The target, a metallopeptidase family protein from Actinomycetes, posed a mixed chemical problem. Its site combined a helical surface crowded with acidic side chains, which are costly to remove from water, with a hydrophobic strand whose backbone was open to hydrogen bonding.

Target sequence: MIEVSDERFEELVELAFDQVPQQFLDHMRNVVLLIEDFNPDSPYILGLYHGVALTERTFNHGGLPDSITIYKGALQNYCNSEEQLVEQVRVTVLHEIGHYFGLGEEDLHRLGYA

Starting minibinder, 94 residues: EEYAELEVEDPRGRYRLRLVRRPNKLSVRVEGGGVSAERLLEAIREVVGDLASREEALEMLRSALEFMRELDASARIVFQRRSDGWRPARVILR

Predicted structure:
């Protein structure tokens, strides 16, 4: 377990975005990024993409648009140092971005984002 | 190319802003939902000056404020430096 401030955690998320090719970032204007401590139904998950992948988009009623949630509390529990947290935040953010673009788990694993 | 920082505190306590500019990235932290998109834009222009598109920036700022109010959250709004000026890039809600 490692704890960092909310501000530091947001900075770690931004470091992960620095690794994303600009062409992908340019296509993510409709996605909301959320930081929460834990998913209430699955408290061990580190990130979650809510929505339909860009290649399969349909709009549903109500609630938020497509979103990526990064779970700060779960990540802090999963890691034992800030160095581990930096790497795990990067992996988690890139993994969920991959889901937005329709990448499967095999693709994400092969690219090192799983 | 230059680091800059601006803090704005609403005298009536309805919002607080912190803007941190790095050479190619502006981070705008917004706490409290009592600020308008136009007020945010005014603060952003004090720090960066040139926007690629005023309307694109306002569209992102309005959307971020709606999400902040709906989710009762604070936001980090990120702008990136591009060849034609600064452009909104993403919103992080907490």
């Amino acid at each position: 377990m490692i704890e960092v401030s909310d501000e530091r955690f947001e900075e770690l998320v931004e470091l992960a975005f620095d690794q994303v090719p600009q062409q992908f970032l340019d296509h993510m204007r409709n996605v909301v990024l959320l930081i929460e401590d834990f998913n209430p139904d699955s408290p061990y998950i580190l990130g979650l993409y809510h929505g339909v992948a860009l290649t399969e988009r349909t709009f549903n009623h109500g609630g938020l648009p497509d979103s990526i949630t990064i779970y700060k509390g779960a990540l802090q529990n999963y890691c034992n140092s800030e160095e581990q947290l930096v790497e795990q935040v990067r992996v988690t953010v890139l993994h969920e971005i991959g889901h937005y673009f329709g990448l499967g788990e095999e693709d994400l694993h092969r690219l090192g984002y799983a | 190319e230059e680091y800059a920082e601006l803090e704005v505190e609403d005298p009536r306590g309805r919002y607080r802003l912190r803007l941190v500019r790095r050479p190619n990235k502006l981070s705008v932290r917004v706490e409290g939902g009592g600020v308008s998109a136009e007020r945010l834009l005014e603060a952003i222009r004090e720090v960066v000056g040139d926007l690629a598109s005023r309307e694109e920036a306002l569209e992102m700022l309005r959307s971020a404020l709606e999400f902040m109010r709906e989710l009762d959250a604070s936001a980090r709004i990120v702008f990136q430096r591009r060849s034609d000026g600064w452009r909104p890039a993403r919103v992080i809600l907490r």

At the start, the binder's fifth and last strand paired with target L33 and I35, while several basic side chains formed salt bridges with the acidic surface. All structures and binding effects here were computed, and only experiments could confirm them.

## Trial 1: Position 80

The binder edit Q80->H, in strand 4, was predicted to destabilize the complex. Glutamine had hydrogen bonded to target Q22, whereas histidine found no lasting partner, perhaps because its ring could not match that geometry. Q80 stayed.

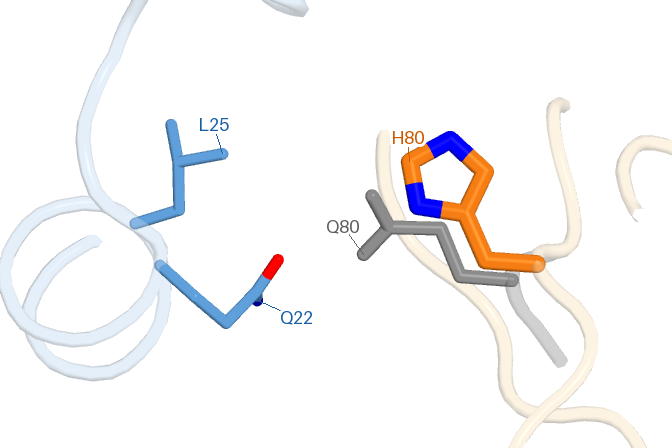
Q80->H near target Q22 and L25, with the old side chain gray, the new one orange and target residues blue. In every panel, a dashed line is a polar contact in that particular model; the text counts only contacts that most of the models share.

## Trial 2: Position 91

V91->I, in strand 5, was predicted to stabilize the complex and was carried forward. Both residues made the same backbone hydrogen bond with target L33. Elsewhere, binder R94 gained packing against target E10 and binder R90 lost packing against target E14, a trade that did not clearly explain the gain.

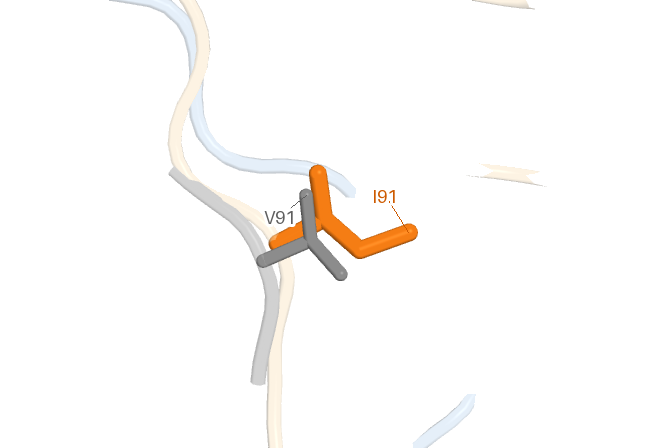
V91->I, with no target residue near enough to draw.

## Trial 3: Position 92

I92->Y left predicted stability essentially unchanged. Tyrosine preserved this strand 5 position's packing against target E14, L33 and I35, reached V13 and hydrogen bonded to E14. Binder R94 lost its packing against target E10, possibly offsetting those additions. Isoleucine was retained.

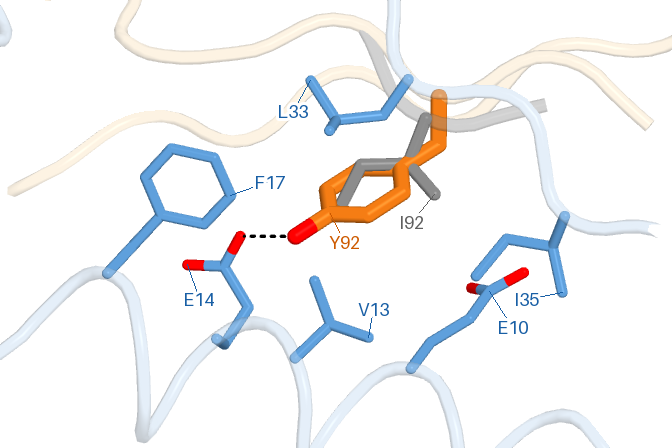
I92->Y among target V13, E14, L33 and I35.

## Trial 4: Positions 63, 67 and 93

Together, S63->E and F67->E in helix 2 and L93->A in strand 5 were predicted to destabilize the complex and were dropped. Alanine kept the backbone pairing but lost leucine's packing against target V32 and L34. Binder E67 held target V32 but lost P65, and binder E63 only grazed both. Reduced hydrophobic burial was a plausible cause, though no edit was isolated.

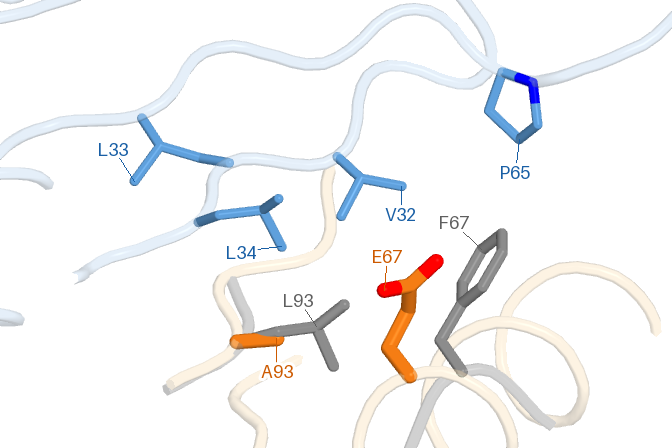
L93->A and F67->E near target V32, L33, L34 and P65.

## Trial 5: Position 15

The loop edit Y15->A was predicted to destabilize the complex severely and was discarded. Tyrosine had made no persistent target contact, yet the variant could not be placed reliably. Contacts did not explain this; the ring may have supported the binder's own fold.

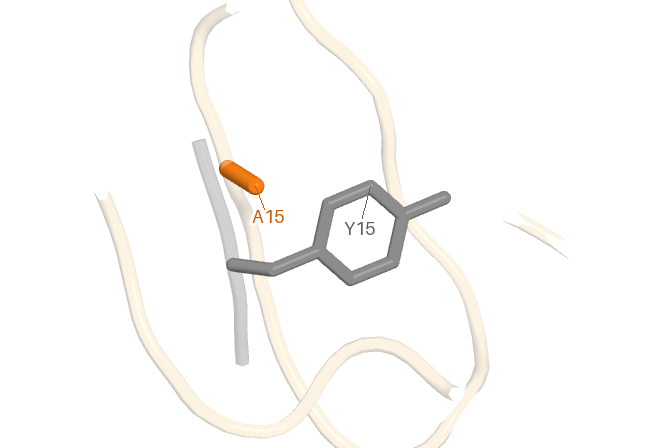
Y15->A overlaid on the earlier pose, with no target residue near enough to draw.

## Trial 6: Positions 6, 51 and 91

L6->R, L51->I and I91->N brought a large predicted destabilization, and none was kept. No reliable binding geometry emerged. Binder L6, in strand 1, and L51, in a loop, had lacked steady target contacts, while I91 had paired with target L33. Polar replacements in two strands might have disturbed the fold or that pairing.

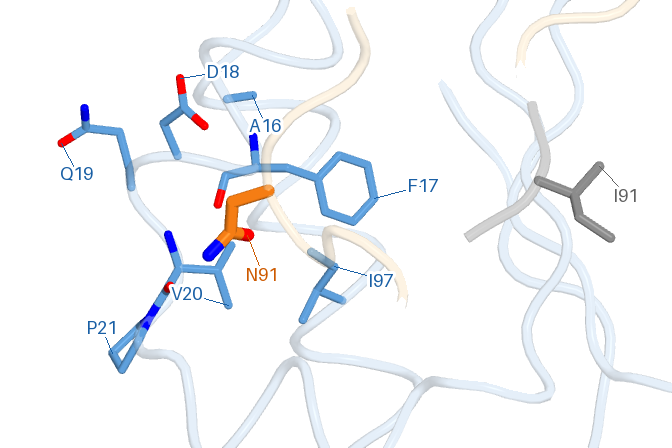
I91->N overlaid on the earlier pose, with target residues including F17, D18 and V20.

## Trial 7: Position 76

R76->T, in strand 4, was predicted to stabilize the complex and joined I91 in the best design so far. A salt bridge to target E10 gave way to a hydrogen bond and packing with the same residue. Binder R22 gained a salt bridge to target E11, and binder K25 and V78 gained contacts with target E14, although binder R94 lost target D6. The compact, strand-favoring threonine may have let its neighbors settle against the helix.

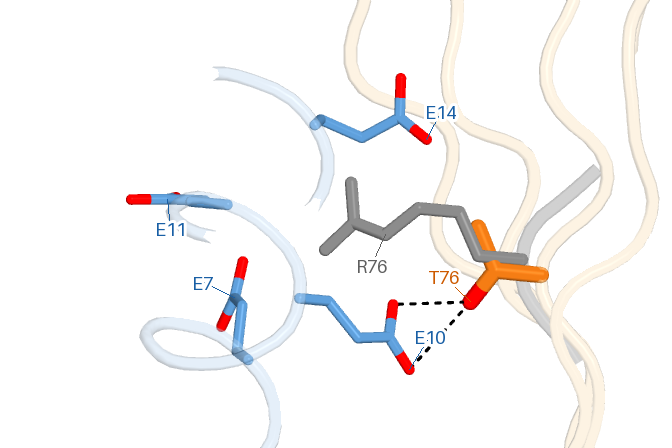
R76->T near target E7, E10, E11 and E14.

## Trial 8: Positions 67, 91 and 92

F67->E, I91->V and I92->Y were jointly predicted to stabilize the complex, and all were adopted. Tyrosine again added packing against target V13 and a hydrogen bond to E14. The restored valine kept the backbone pairing, while glutamate gave up phenylalanine's packing and merely brushed target P65. Binder R90 and R94 gained packing against target L33 and D6, respectively. Tyrosine alone had been neutral, so the benefit probably depended on the accompanying edits or on binder T76.

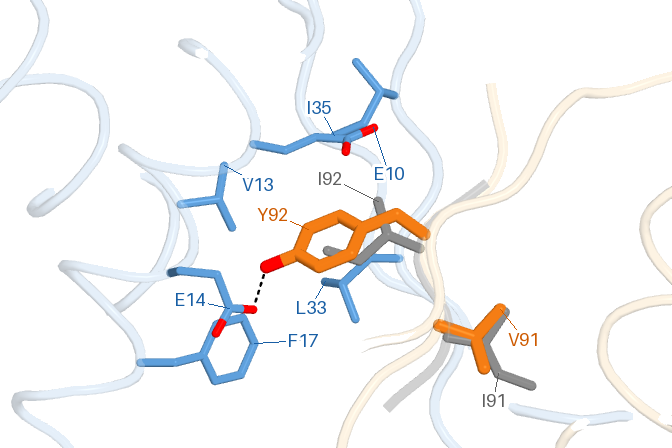
I92->Y and I91->V with target E10, V13, E14, L33 and I35.

## Trial 9: Position 71

With L71->Y, in helix 2, the complex was predicted to be about as stable as before. The larger ring rested on target L34, which leucine had scarcely reached, and binder E67 gained contact with target V32. The extra packing brought no evident benefit, so leucine stayed.

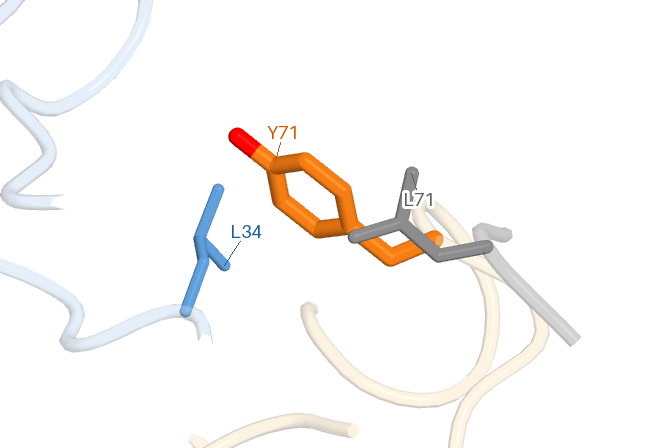
L71->Y beside target L34.

## Trial 10: Positions 67, 76 and 92

The combination of E67->F, T76->L and Y92->I was predicted to destabilize the complex greatly and was rejected. Phenylalanine recovered its packing against target V32 and P65, but the hydrogen bonds to target E10 and E14 disappeared, as did binder R22's salt bridge. Hydrophobic contact apparently could not replace polar partners for the acidic helix, though the edits' separate shares remained unknown.

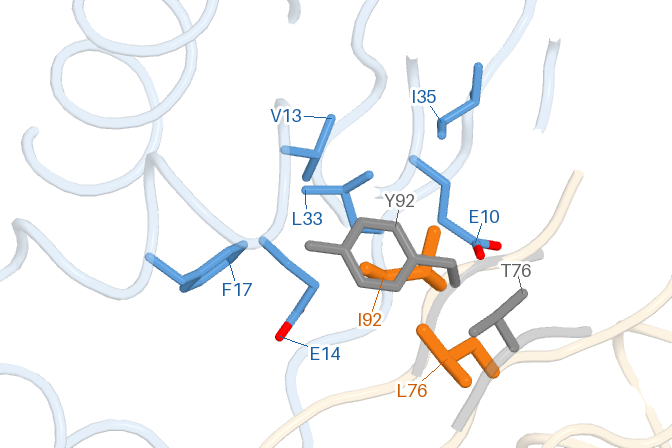
Y92->I and T76->L near target E10, V13, E14 and L33.

## Trial 11: Position 91

V91->Y caused a steep fall in predicted stability, so valine stayed. Tyrosine kept the backbone bond and added packing against target V32, but binder R22 lost its bridge to target E11, and binder V78 and R90 lost packing against target E14. The bulky ring may have shifted the binder away from the helix.

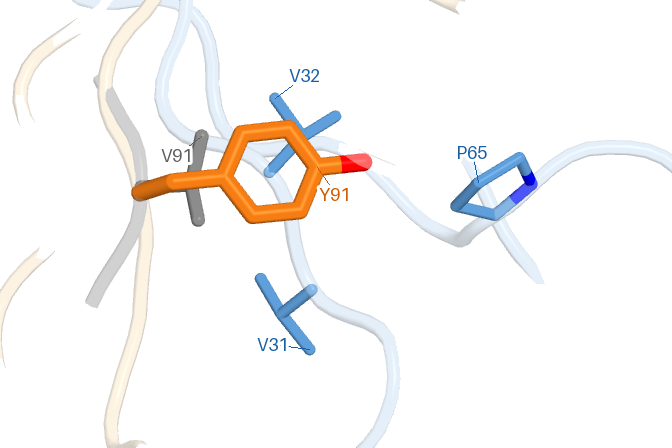
V91->Y near target V31, V32 and P65.

## Trial 12: Positions 29, 90 and 91

R29->Y, R90->L and V91->W were predicted to destabilize the complex sharply and were abandoned. Binder R29, in strand 3, had rested against target E7, while binder R90 had bridged to target E14 next to the backbone pairing at binder V91. The variant had no dependable pose, so lost positive charge and added bulk were only possible explanations.

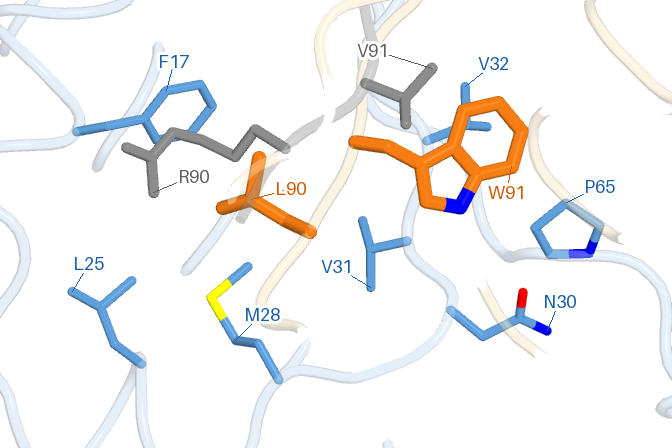
R90->L and V91->W with target residues including F17, L25 and V32.

## Trial 13: Position 22

R22->K, in strand 2, made no appreciable difference to predicted stability. Lysine preserved the salt bridge to target E11, suggesting that charge mattered more here than the shape of the charged group. Arginine remained.

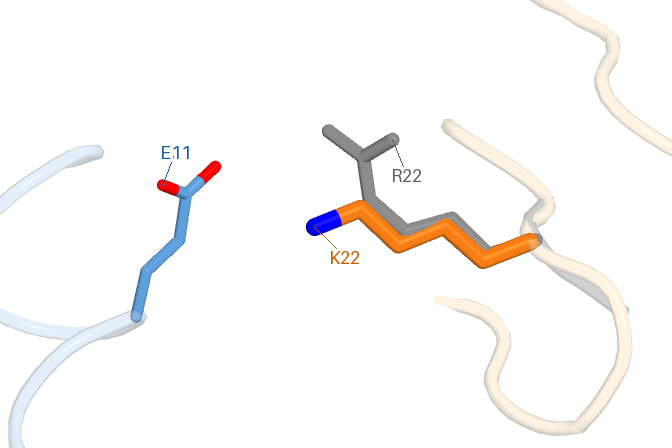
R22->K beside target E11.

## Trial 14: Positions 25, 67 and 82

Applied together, K25->N, E67->M and R82->T were predicted to destabilize the complex and were set aside. Short neutral side chains removed the salt bridges from binder K25, in strand 3, to target E14 and D18, and from binder R82 to target D26. Methionine's packing against target V32 and a new bridge from binder R29 to target D6 seemed insufficient compensation.

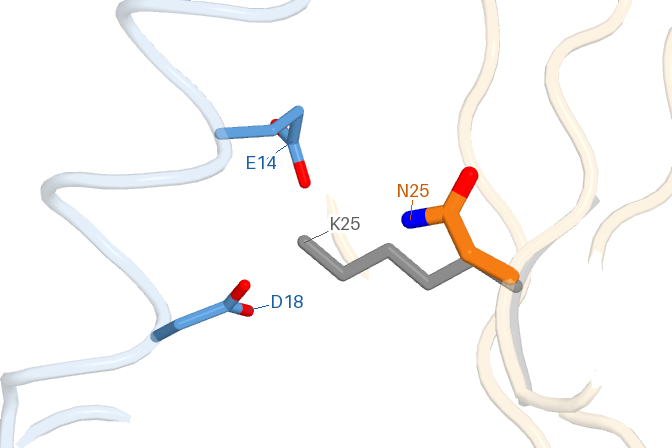
K25->N near target E14 and D18.

## Trial 15: Position 90

For R90->E, in strand 5, the prediction was strong destabilization. Arginine had lain against target E14, F17 and L33 while neutralizing E14. Glutamate would probably repel that acid, though no trustworthy pose was available to show it. R90 was kept.

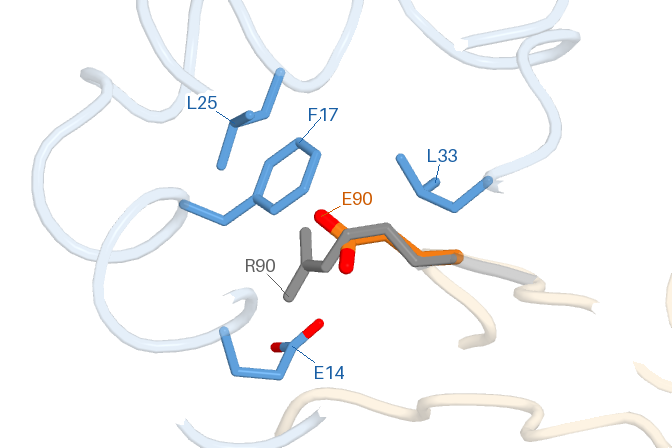
R90->E overlaid on the earlier pose, with target E14, F17, L25 and L33.

## Trial 16: Position 82

The loop edit R82->M was predicted to destabilize the complex markedly and was not adopted. Arginine had packed against target Q22 and bridged to D26, whereas methionine only skimmed them. Binder R22's salt bridge also vanished, suggesting that this charged anchor helped position other parts of the interface.

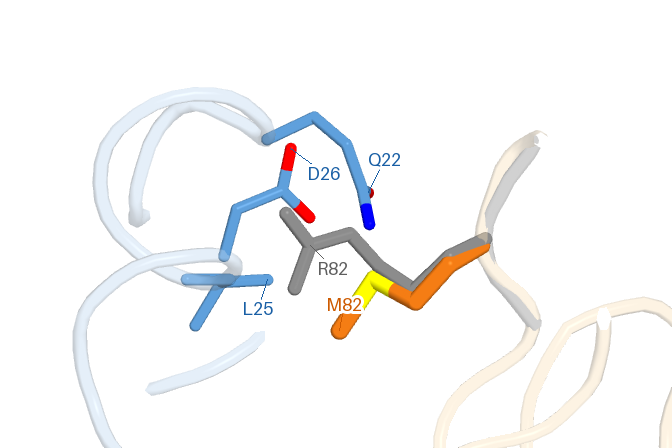
R82->M near target Q22, L25 and D26, with the old binder overlaid on the new pose.

## Trial 17: Position 29

R29->E was predicted to destabilize the complex, so the binder kept its arginine. Packing against target E7 was replaced by the close approach of two negative charges, making repulsion the likely cause.

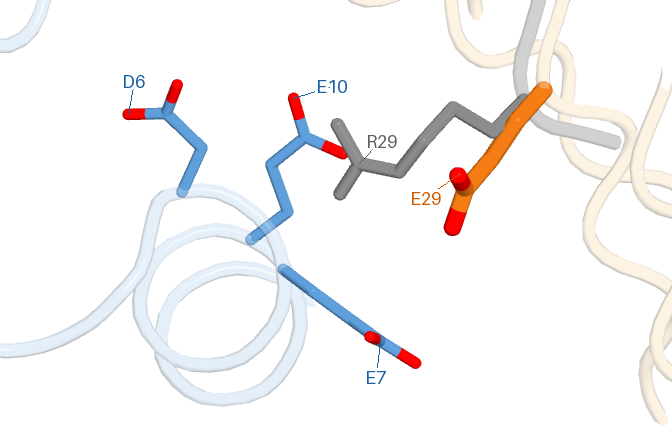
R29->E near target D6, E7 and E10.

## What the predictions favored

The best design overall came from trial 8. It differed from the start by F67->E, R76->T and I92->Y, and was predicted to form a far more stable complex, with a confidently modelled interface.

Final sequence: EEYAELEVEDPRGRYRLRLVRRPNKLSVRVEGGGVSAERLLEAIREVVGDLASREEALEMLRSALEEMRELDASATIVFQRRSDGWRPARVYLR

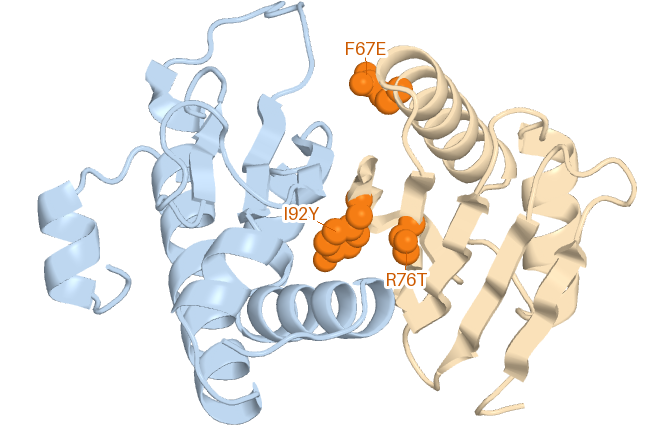
The final complex, with the target pale blue, the binder pale orange and side chains that differ from the start as orange spheres.

The predictions favored a binder strand that paired with target L33 and I35 through positions 91 and 93. Valine or isoleucine suited 91, and leucine at 93 covered target V32 and L34. Threonine at binder 76 and, in combination with other edits, tyrosine at 92 supplied hydrogen bonds to target E10 and E14.

Around that strand, the predictions favored basic binder residues facing target acids: arginine or lysine at 22 for E11, K25 for E14 and D18, R82 for D26 and R90 for E14. They disfavored glutamate at binder 29 or 90, an uncharged residue at 82, an aromatic ring at 91 and trimming Y15 to alanine. Extra hydrophobic contact from binder helix 2 offered no clear predicted advantage.